The target is the putative catalytic core domain-containing protein of the MazG NTP pyrophosphohydrolase type from Holdemania: MASFKSNTQIPLDIDGHQFVIDGISKTVMTAVQVITKRSAELVDRKIDANNSVQLLEQVDDMAAICKDFLISILGLVGYEELMSDRVDDVAYLSDVCQYILQEITAAKTARINRMMGRS

The starting binder is a nanobody: QVQLVESGGGSAQPGGSLRLSCAVSGSFYDLLALGWFRQAPGKQRELVARIISFVDIPNYADSVKGRFTISRDNGWNTVYLQSNSLKPEDSAVYYCNVRVIGAEPLEEEDYWGQGTQVTVSS

Backbone model:
């Protein structure tokens, strides 16, 4: 008897840490919608970059947006494992978010292509 | 200072496709977003699609979602808009836009291309 398993799982390798996420789960789809909305709102917000308080707040908000996405995707335990030997660094957090978002997009594209008979 | 050069506009029939390109050059402290807005006669300029740089995520207007695809090169020097399933409502002047933190002074600035006409026959 043949079995069918849904191919919605996305393996991730982040600096040697292994995770598996469900690319079509409500949690993952909601997290993608939230980071999209929050990042768009942040970019639309006017700041005076010469005001060091506002510039630091912008950087903190970018880091918070990325951190919240990673916690939503990996869970708090997964996030803490990833960050166990790091300080909060907006450049690293944004890079990891970009990687995960690219993997979610690639998996979605691959699924559509298989459904339509493309490679 | 930033310069933007759009290309790829023109005429299409309903259901057709056009690919817009925008070359970005100049200097700035940080890139925040890169993409496309459009303006039809008598209407306000509206977002079509942009990429938000720190997360590398596309942000689409509802009216083009599923029909248009924004992409970029690896160096963030060129942004593309693949415009499929075109409708007469898509007829407008399309403007490349980049939002940056400028290098001197350090403040948020929007730069705009001169625009490229897209005309979809009715």
């Amino acid at each position: 008897m043949a079995s069918f398993k849904s191919n919605t799982q996305i393996p991730l390798d982040i600096d040697g840490h292994q995770f598996v996420i469900d690319g079509i789960s409500k949690t993952v789809m909601t997290a993608v919608q939230v980071i999209t909305k929050r990042s768009a709102e942040l970019v639309d917000r006017k700041i005076d970059a010469n005001n060091s308080v506002q510039l630091l707040e912008q950087v903190d908000d970018m880091a918070a947006i990325c951190k919240d996405f990673l916690i939503s995707i990996l869970g708090l335990v997964g996030y803490e494992e990833l960050m166990s030997d790091r300080v909060d660094d907006v450049a690293y957090l944004s890079d990891v978010c970009q990687y995960i978002l690219q993997e979610i997009t690639a998996a979605k594209t691959a699924r559509i292509n298989r459904m339509m008979g493309r490679s | 200072q930033v310069q933007l050069v759009e290309s790829g506009g023109g005429s299409a029939q309903p259901g057709g496709s056009l690919r817009l390109s925008c070359a970005v050059s100049g200097s700035f402290y940080d890139l925040l977003a890169l993409g496309w807005f459009r303006q039809a006669p008598g209407k306000q300029r509206e977002l079509v699609a942009r990429i938000i740089s720190f997360v590398d995520i596309p942000n689409y207007a509802d009216s083009v979602k599923g029909r248009f695809t924004i992409s970029r090169d690896n160096g963030w020097n060129t942004v593309y808009l693949q415009s499929n399933s075109l409708k007469p409502e898509d007829s407008a002047v399309y403007y490349c836009n980049v939002r940056v933190i400028g290098a001197e002074p350090l403040e948020e600035e929007d730069y705009w291309g001169q625009g490229t006409q897209v005309t979809v026959s009715s």

The site combines a largely hydrophobic helical surface, including target Ile35, Leu42, Met62 and Leu101, with a loop running from Arg45 to Asn50. The binder's CDR2 lies against the helices, while CDR3 reaches the loop. Residues are numbered sequentially along each chain, not by an antibody scheme. All structures here are modeled, so every effect on binding is a prediction rather than a measurement.

## Step 1: Positions 55 and 57

Changing binder valine 55 to threonine and isoleucine 57 to lysine is predicted to be strongly deleterious. In the parent, meaning the best design so far, both residues touch target Ile35, and Ile57 also meets target Thr36 and Leu101. The variant cannot be placed reliably, perhaps because polar and charged groups suit this hydrophobic patch poorly. The parent stays.

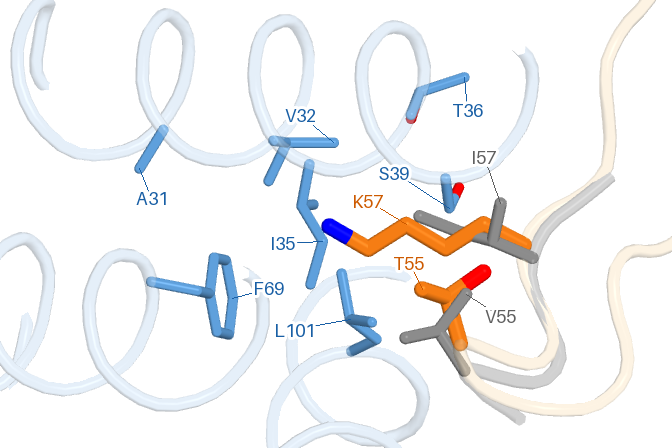
Valine 55 to threonine and isoleucine 57 to lysine, overlaid on the parent's pose near target Ile35 and Leu101, with old side chains gray, new ones orange and target residues blue. Each close-up shows one of several predicted models, with close polar atoms joined by dashes; the text goes by what most predictions agree on, which may be fewer bonds.

## Step 2: Positions 56 and 57

With aspartate 56 to asparagine and isoleucine 57 to leucine, the design outperforms the parent in silico. Asn56 still rests against target Gln98, now without a charge, and Leu57 keeps the isoleucine's partners. Binder Phe54 gains a backbone hydrogen bond to target Ser94. Either substitution could be responsible, and both are carried forward.

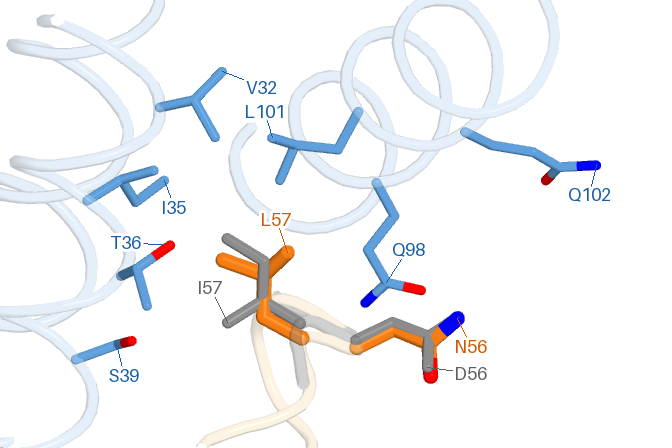
Aspartate 56 to asparagine and isoleucine 57 to leucine, beside target Ile35, Gln98 and Leu101.

## Step 3: Positions 28 and 108

The calculation favors phenylalanine 28 to tyrosine together with glutamate 108 to alanine. Neither residue at 28 makes a lasting target contact. Ala108 gives up the glutamate's hydrogen bond to target Gln58, but stays against target Ile47 and now bonds to it backbone to backbone. A smaller, uncharged residue may let the main chains pair. This variant becomes the parent.

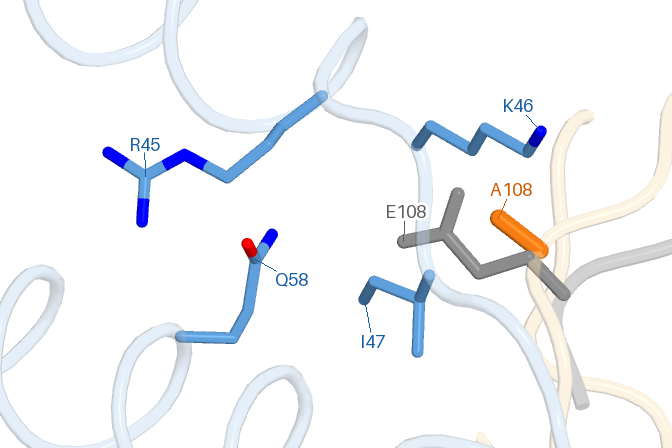
Glutamate 108 to alanine, near target Ile47 and Gln58.

## Step 4: Positions 55, 105 and 108

Valine 55 to leucine, proline 105 to threonine and alanine 108 to threonine are jointly predicted to be beneficial. The longer Leu55 reaches target Ser94 as well as Ile35. Thr105 trades proline's contact with target Ala49 for a backbone hydrogen bond to Asn50. Thr108 keeps the pairing with target Ile47, adds a side-chain hydrogen bond to that backbone and touches Lys46. All three are kept, though their contributions cannot be separated.

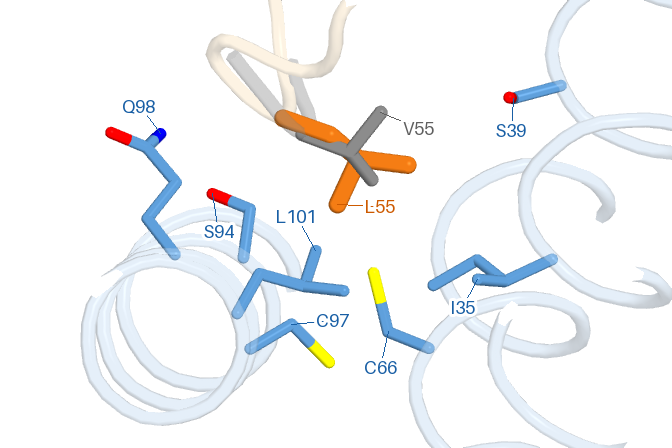
Valine 55 to leucine, near target Ile35 and Ser94.

## Step 5: Positions 55 and 108

A variant with leucine 55 to valine and threonine 108 to lysine underperforms in silico. Val55 no longer reaches target Ser94. Lys108 hydrogen bonds to target Gln58 and the backbones of Leu42, Val43 and Arg45, but loses the pairing with Ile47. The new bonds apparently fail to repay these losses, and the parent is retained.

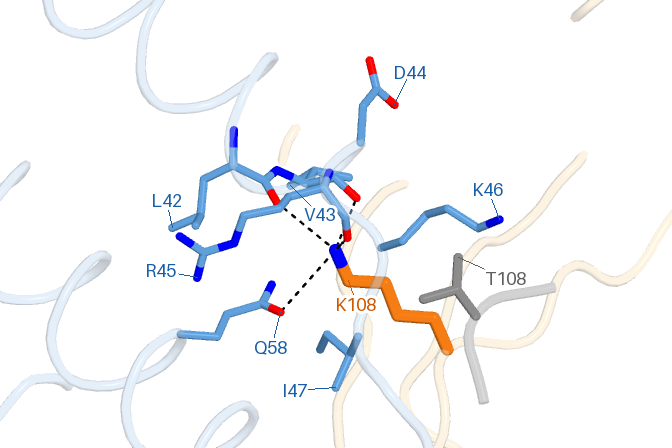
Threonine 108 to lysine, with target Leu42 through Ile47 and Gln58.

## Step 6: Positions 54, 55 and 107

The calculation strongly disfavors combining phenylalanine 54 to valine, leucine 55 to tyrosine and glutamate 107 to phenylalanine. Val54 keeps target Met62 but loses Ser39, Leu42 and the backbone bond to Gln98. Tyr55 spreads across the helices, reaching target Cys66 and Cys97, while Phe107 stays against target Asp48. A ring at 55 seemingly cannot replace the one at 54. None is kept.

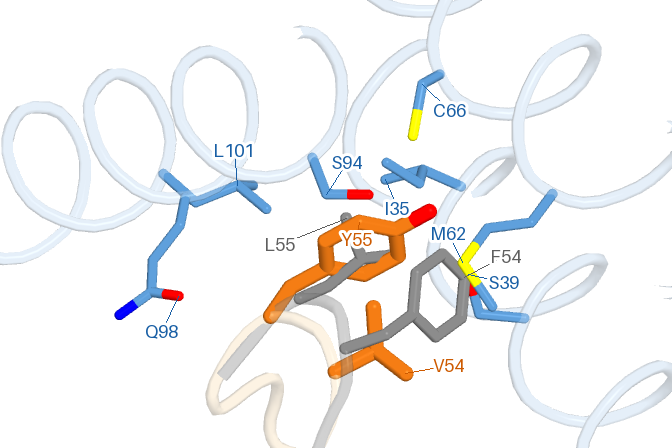
Phenylalanine 54 to valine and leucine 55 to tyrosine, among target Ile35, Met62 and Cys66.

## Step 7: Positions 33 and 107

Alanine 33 to leucine with glutamate 107 to histidine is predicted to be deleterious. Locally both look attractive: Leu33 makes fuller contact with target Val43, and His107 replaces a like-charge approach to target Asp48 with a hydrogen bond. However, binder Arg50 and Thr105 lose their hydrogen bonds to target Ala40 and Asn50, respectively, which may outweigh the gains. The parent stands.

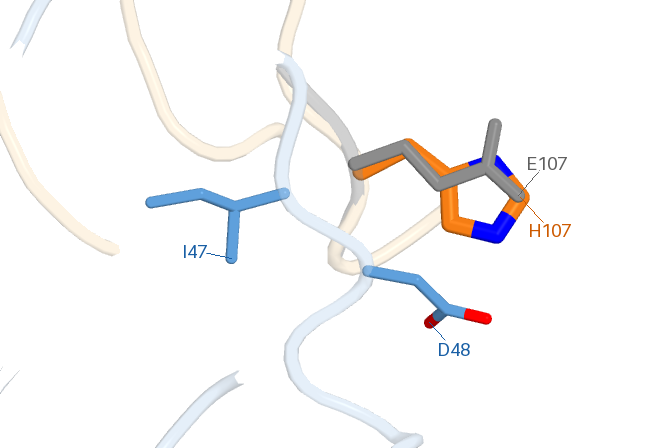
Glutamate 107 to histidine, beside target Ile47 and Asp48.

## Step 8: Positions 52, 55 and 99

Carrying isoleucine 52 to leucine, leucine 55 to lysine and arginine 99 to glycine, the next variant greatly underperforms in silico and is discarded. No reliable complex emerges, so only the parent's contacts offer clues. Lysine would put a charge beside target Ile35, glycine cannot reproduce arginine's bonds to target Val43 and Asp44, and leucine may fit differently against target Ser39 and Ala40.

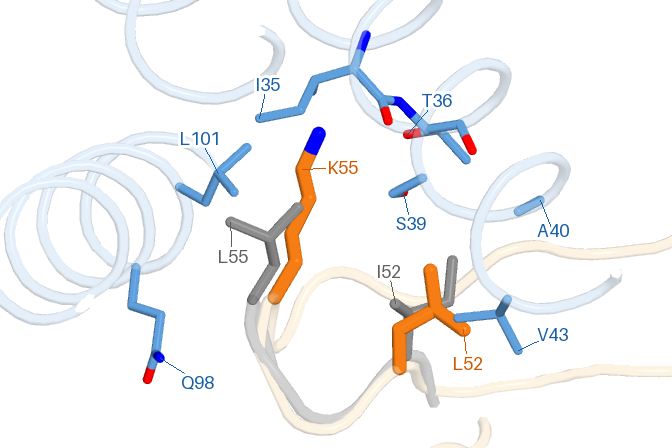
Isoleucine 52 to leucine and leucine 55 to lysine, overlaid on the parent's pose near target Ile35, Ser39 and Ala40.

## Step 9: Positions 99 and 105

Arginine 99 to histidine plus threonine 105 to serine is predicted to be neutral. His99 keeps the hydrogen bond to the backbone of target Val43 but not Asp44, and Ser105 only grazes target Asn50. New contacts, such as binder Tyr29 against target Ala49, may compensate. The parent is unchanged.

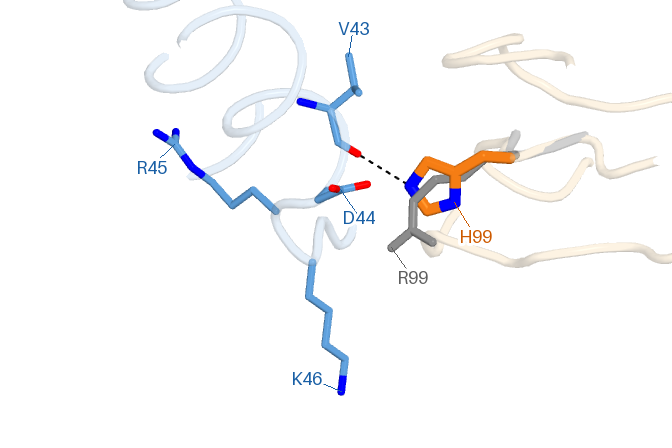
Arginine 99 to histidine, near target Val43 and Asp44.

## Step 10: Positions 105 and 106

The calculation neither favors nor disfavors threonine 105 to isoleucine with leucine 106 to arginine. The hydrogen bonds to target Asn50 and Ala49 both persist. They run through the backbone, which probably explains why such different side chains are tolerated. Neither substitution is adopted.

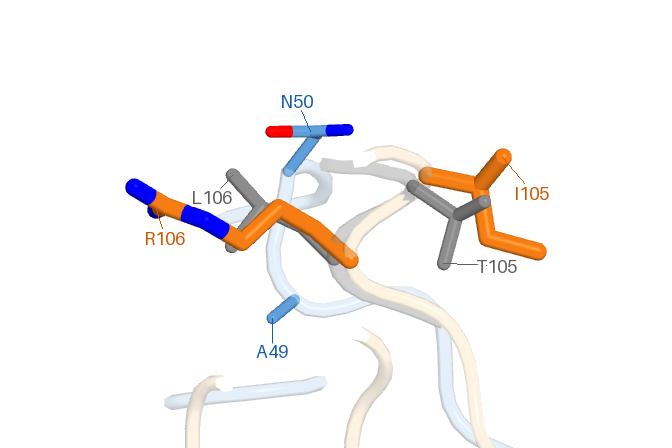
Threonine 105 to isoleucine and leucine 106 to arginine, beside target Ala49 and Asn50.

## Step 11: Positions 50, 54 and 58

Together, arginine 50 to lysine, phenylalanine 54 to arginine and proline 58 to arginine are predicted to be highly deleterious. Lys50 preserves the salt bridge with target Asp44 but not the hydrogen bond to Ala40, and position 58 remains peripheral. Arg54 touches target Ser94 in place of Ser39, Leu42 and Met62, suggesting that a charged group cannot fill the ring's hydrophobic seat. The parent remains.

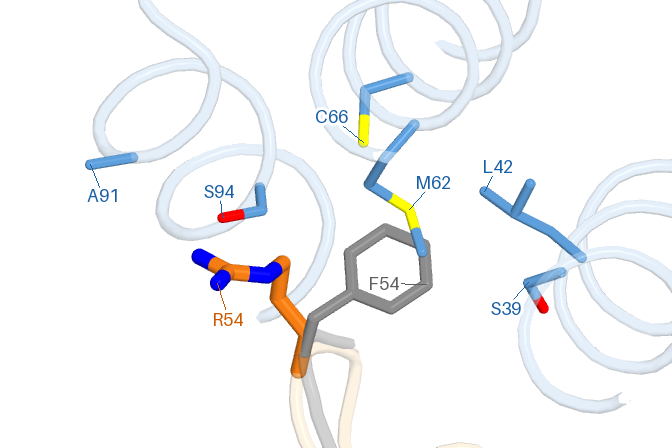
Phenylalanine 54 to arginine, with target Leu42, Met62 and Ser94.

## Step 12: Positions 55, 58 and 99

Leucine 55 to phenylalanine, proline 58 to isoleucine and arginine 99 to glycine are strongly disfavored as a set by the calculation, and are dropped. Phe55 contacts more of the helices, but binder Phe54 loses target Ser39 and Gln98, as though crowded by its neighbor. Gly99 forfeits all of arginine's contacts, while Ile58, like proline, merely brushes target Thr36.

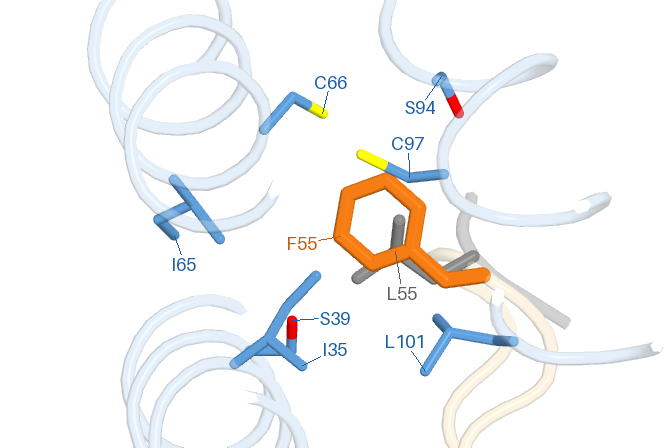
Leucine 55 to phenylalanine, among target Ile35, Cys66 and Cys97.

## Step 13: Positions 57 and 106

With leucine 57 to phenylalanine and leucine 106 to isoleucine, the variant roughly matches the parent in silico and does not replace it. Phe57 keeps target Leu101 and exchanges Ile35 and Thr36 for Val32, plausibly a comparable hydrophobic fit. Ile106 preserves the backbone pairing with target Ala49.

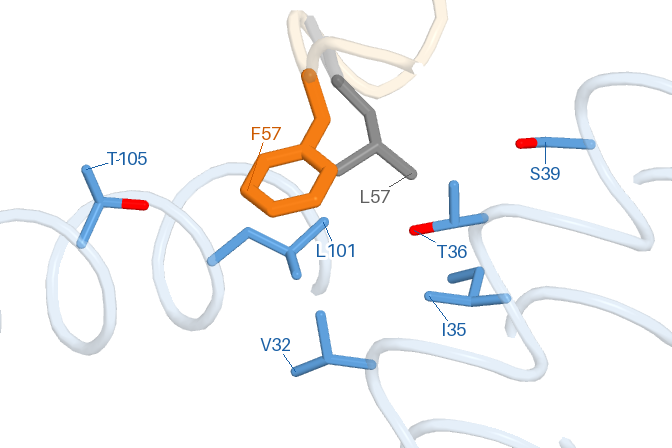
Leucine 57 to phenylalanine, near target Val32, Ile35 and Leu101.

## Step 14: Positions 52, 57 and 99

Combining isoleucine 52 to glycine, leucine 57 to phenylalanine and arginine 99 to tyrosine is predicted to be severely deleterious. Gly52 loses the packing against target Ser39 and Ala40, and Tyr99 bonds to the backbone of target Arg45 instead of Val43 and Asp44. Phe57 retains target Thr36 and Leu101 and was tolerated in step 13, so suspicion falls on the other two. The parent is kept.

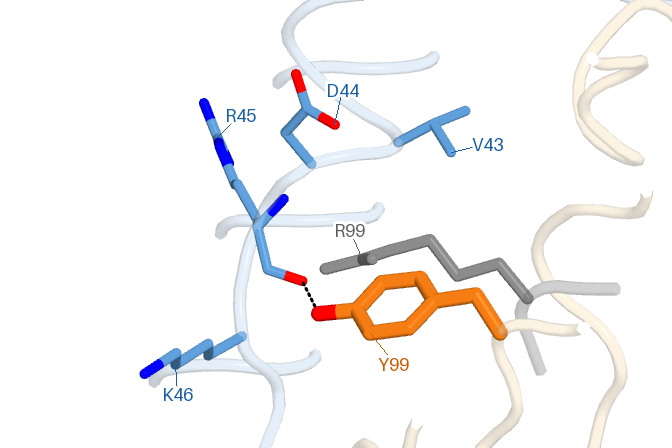
Arginine 99 to tyrosine, near target Val43, Asp44 and Arg45.

## Step 15: Positions 55 and 106

Leucine 55 to phenylalanine with leucine 106 to isoleucine underperforms in silico by a wide margin. Ile106 behaves as in step 13, which points to Phe55. The ring touches more target residues than leucine does, including Met62, Cys66 and Cys97, while binder Asn56 loses target Gln98. These contacts hardly explain so large a penalty, though crowding is possible.

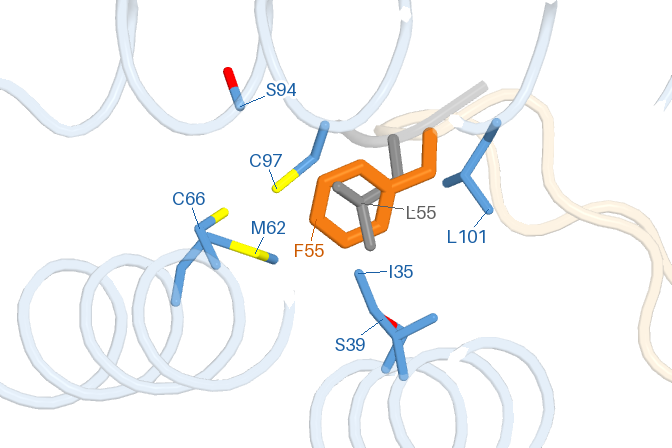
Leucine 55 to phenylalanine, with target Met62, Cys66 and Cys97.

## What the target asks of a binder

The best design is the one from step 4, which far outperforms the starting nanobody in silico and has a confidently modeled interface: QVQLVESGGGSAQPGGSLRLSCAVSGSYYDLLALGWFRQAPGKQRELVARIISFLNLPNYADSVKGRFTISRDNGWNTVYLQSNSLKPEDSAVYYCNVRVIGAETLETEDYWGQGTQVTVSS

It carries Tyr28, Leu55, Asn56, Leu57, Thr105 and Thr108.

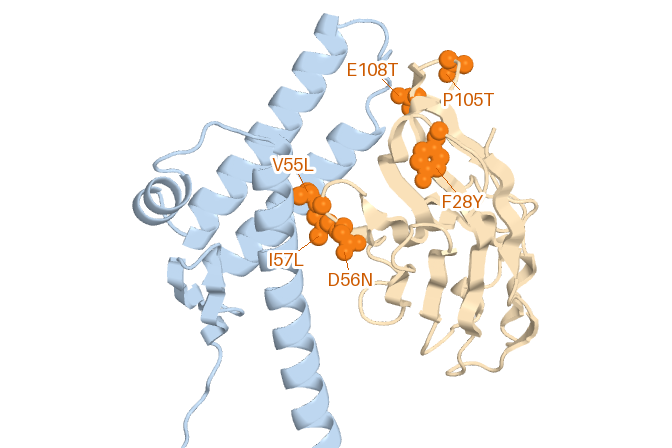
The final complex, with the target pale blue, the binder pale orange and side chains that differ from the start as orange spheres.

On the helices, the predictions favor a hydrophobic CDR2 with well-matched side-chain sizes: Ile52 against target Ser39 and Ala40, an aromatic Phe54 against target Leu42 and Met62, a medium aliphatic Leu55 against target Ile35, and leucine or phenylalanine at 57 against target Leu101. Binder Arg50 supplies a salt bridge to target Asp44, and arginine or histidine at 99 bonds to the backbone of target Val43.

Along the target loop, they favor backbone hydrogen bonds to Ile47, Ala49 and Asn50, with a small uncharged residue such as threonine at binder position 108 and considerable freedom at 105 and 106.

They disfavor designs with a positive charge at 54, 55 or 57, an aromatic ring at 55, a small residue at 54, or glycine at 52 or 99, although each of these was tried only alongside other substitutions. Additional contacts alone do not make a better predicted binder.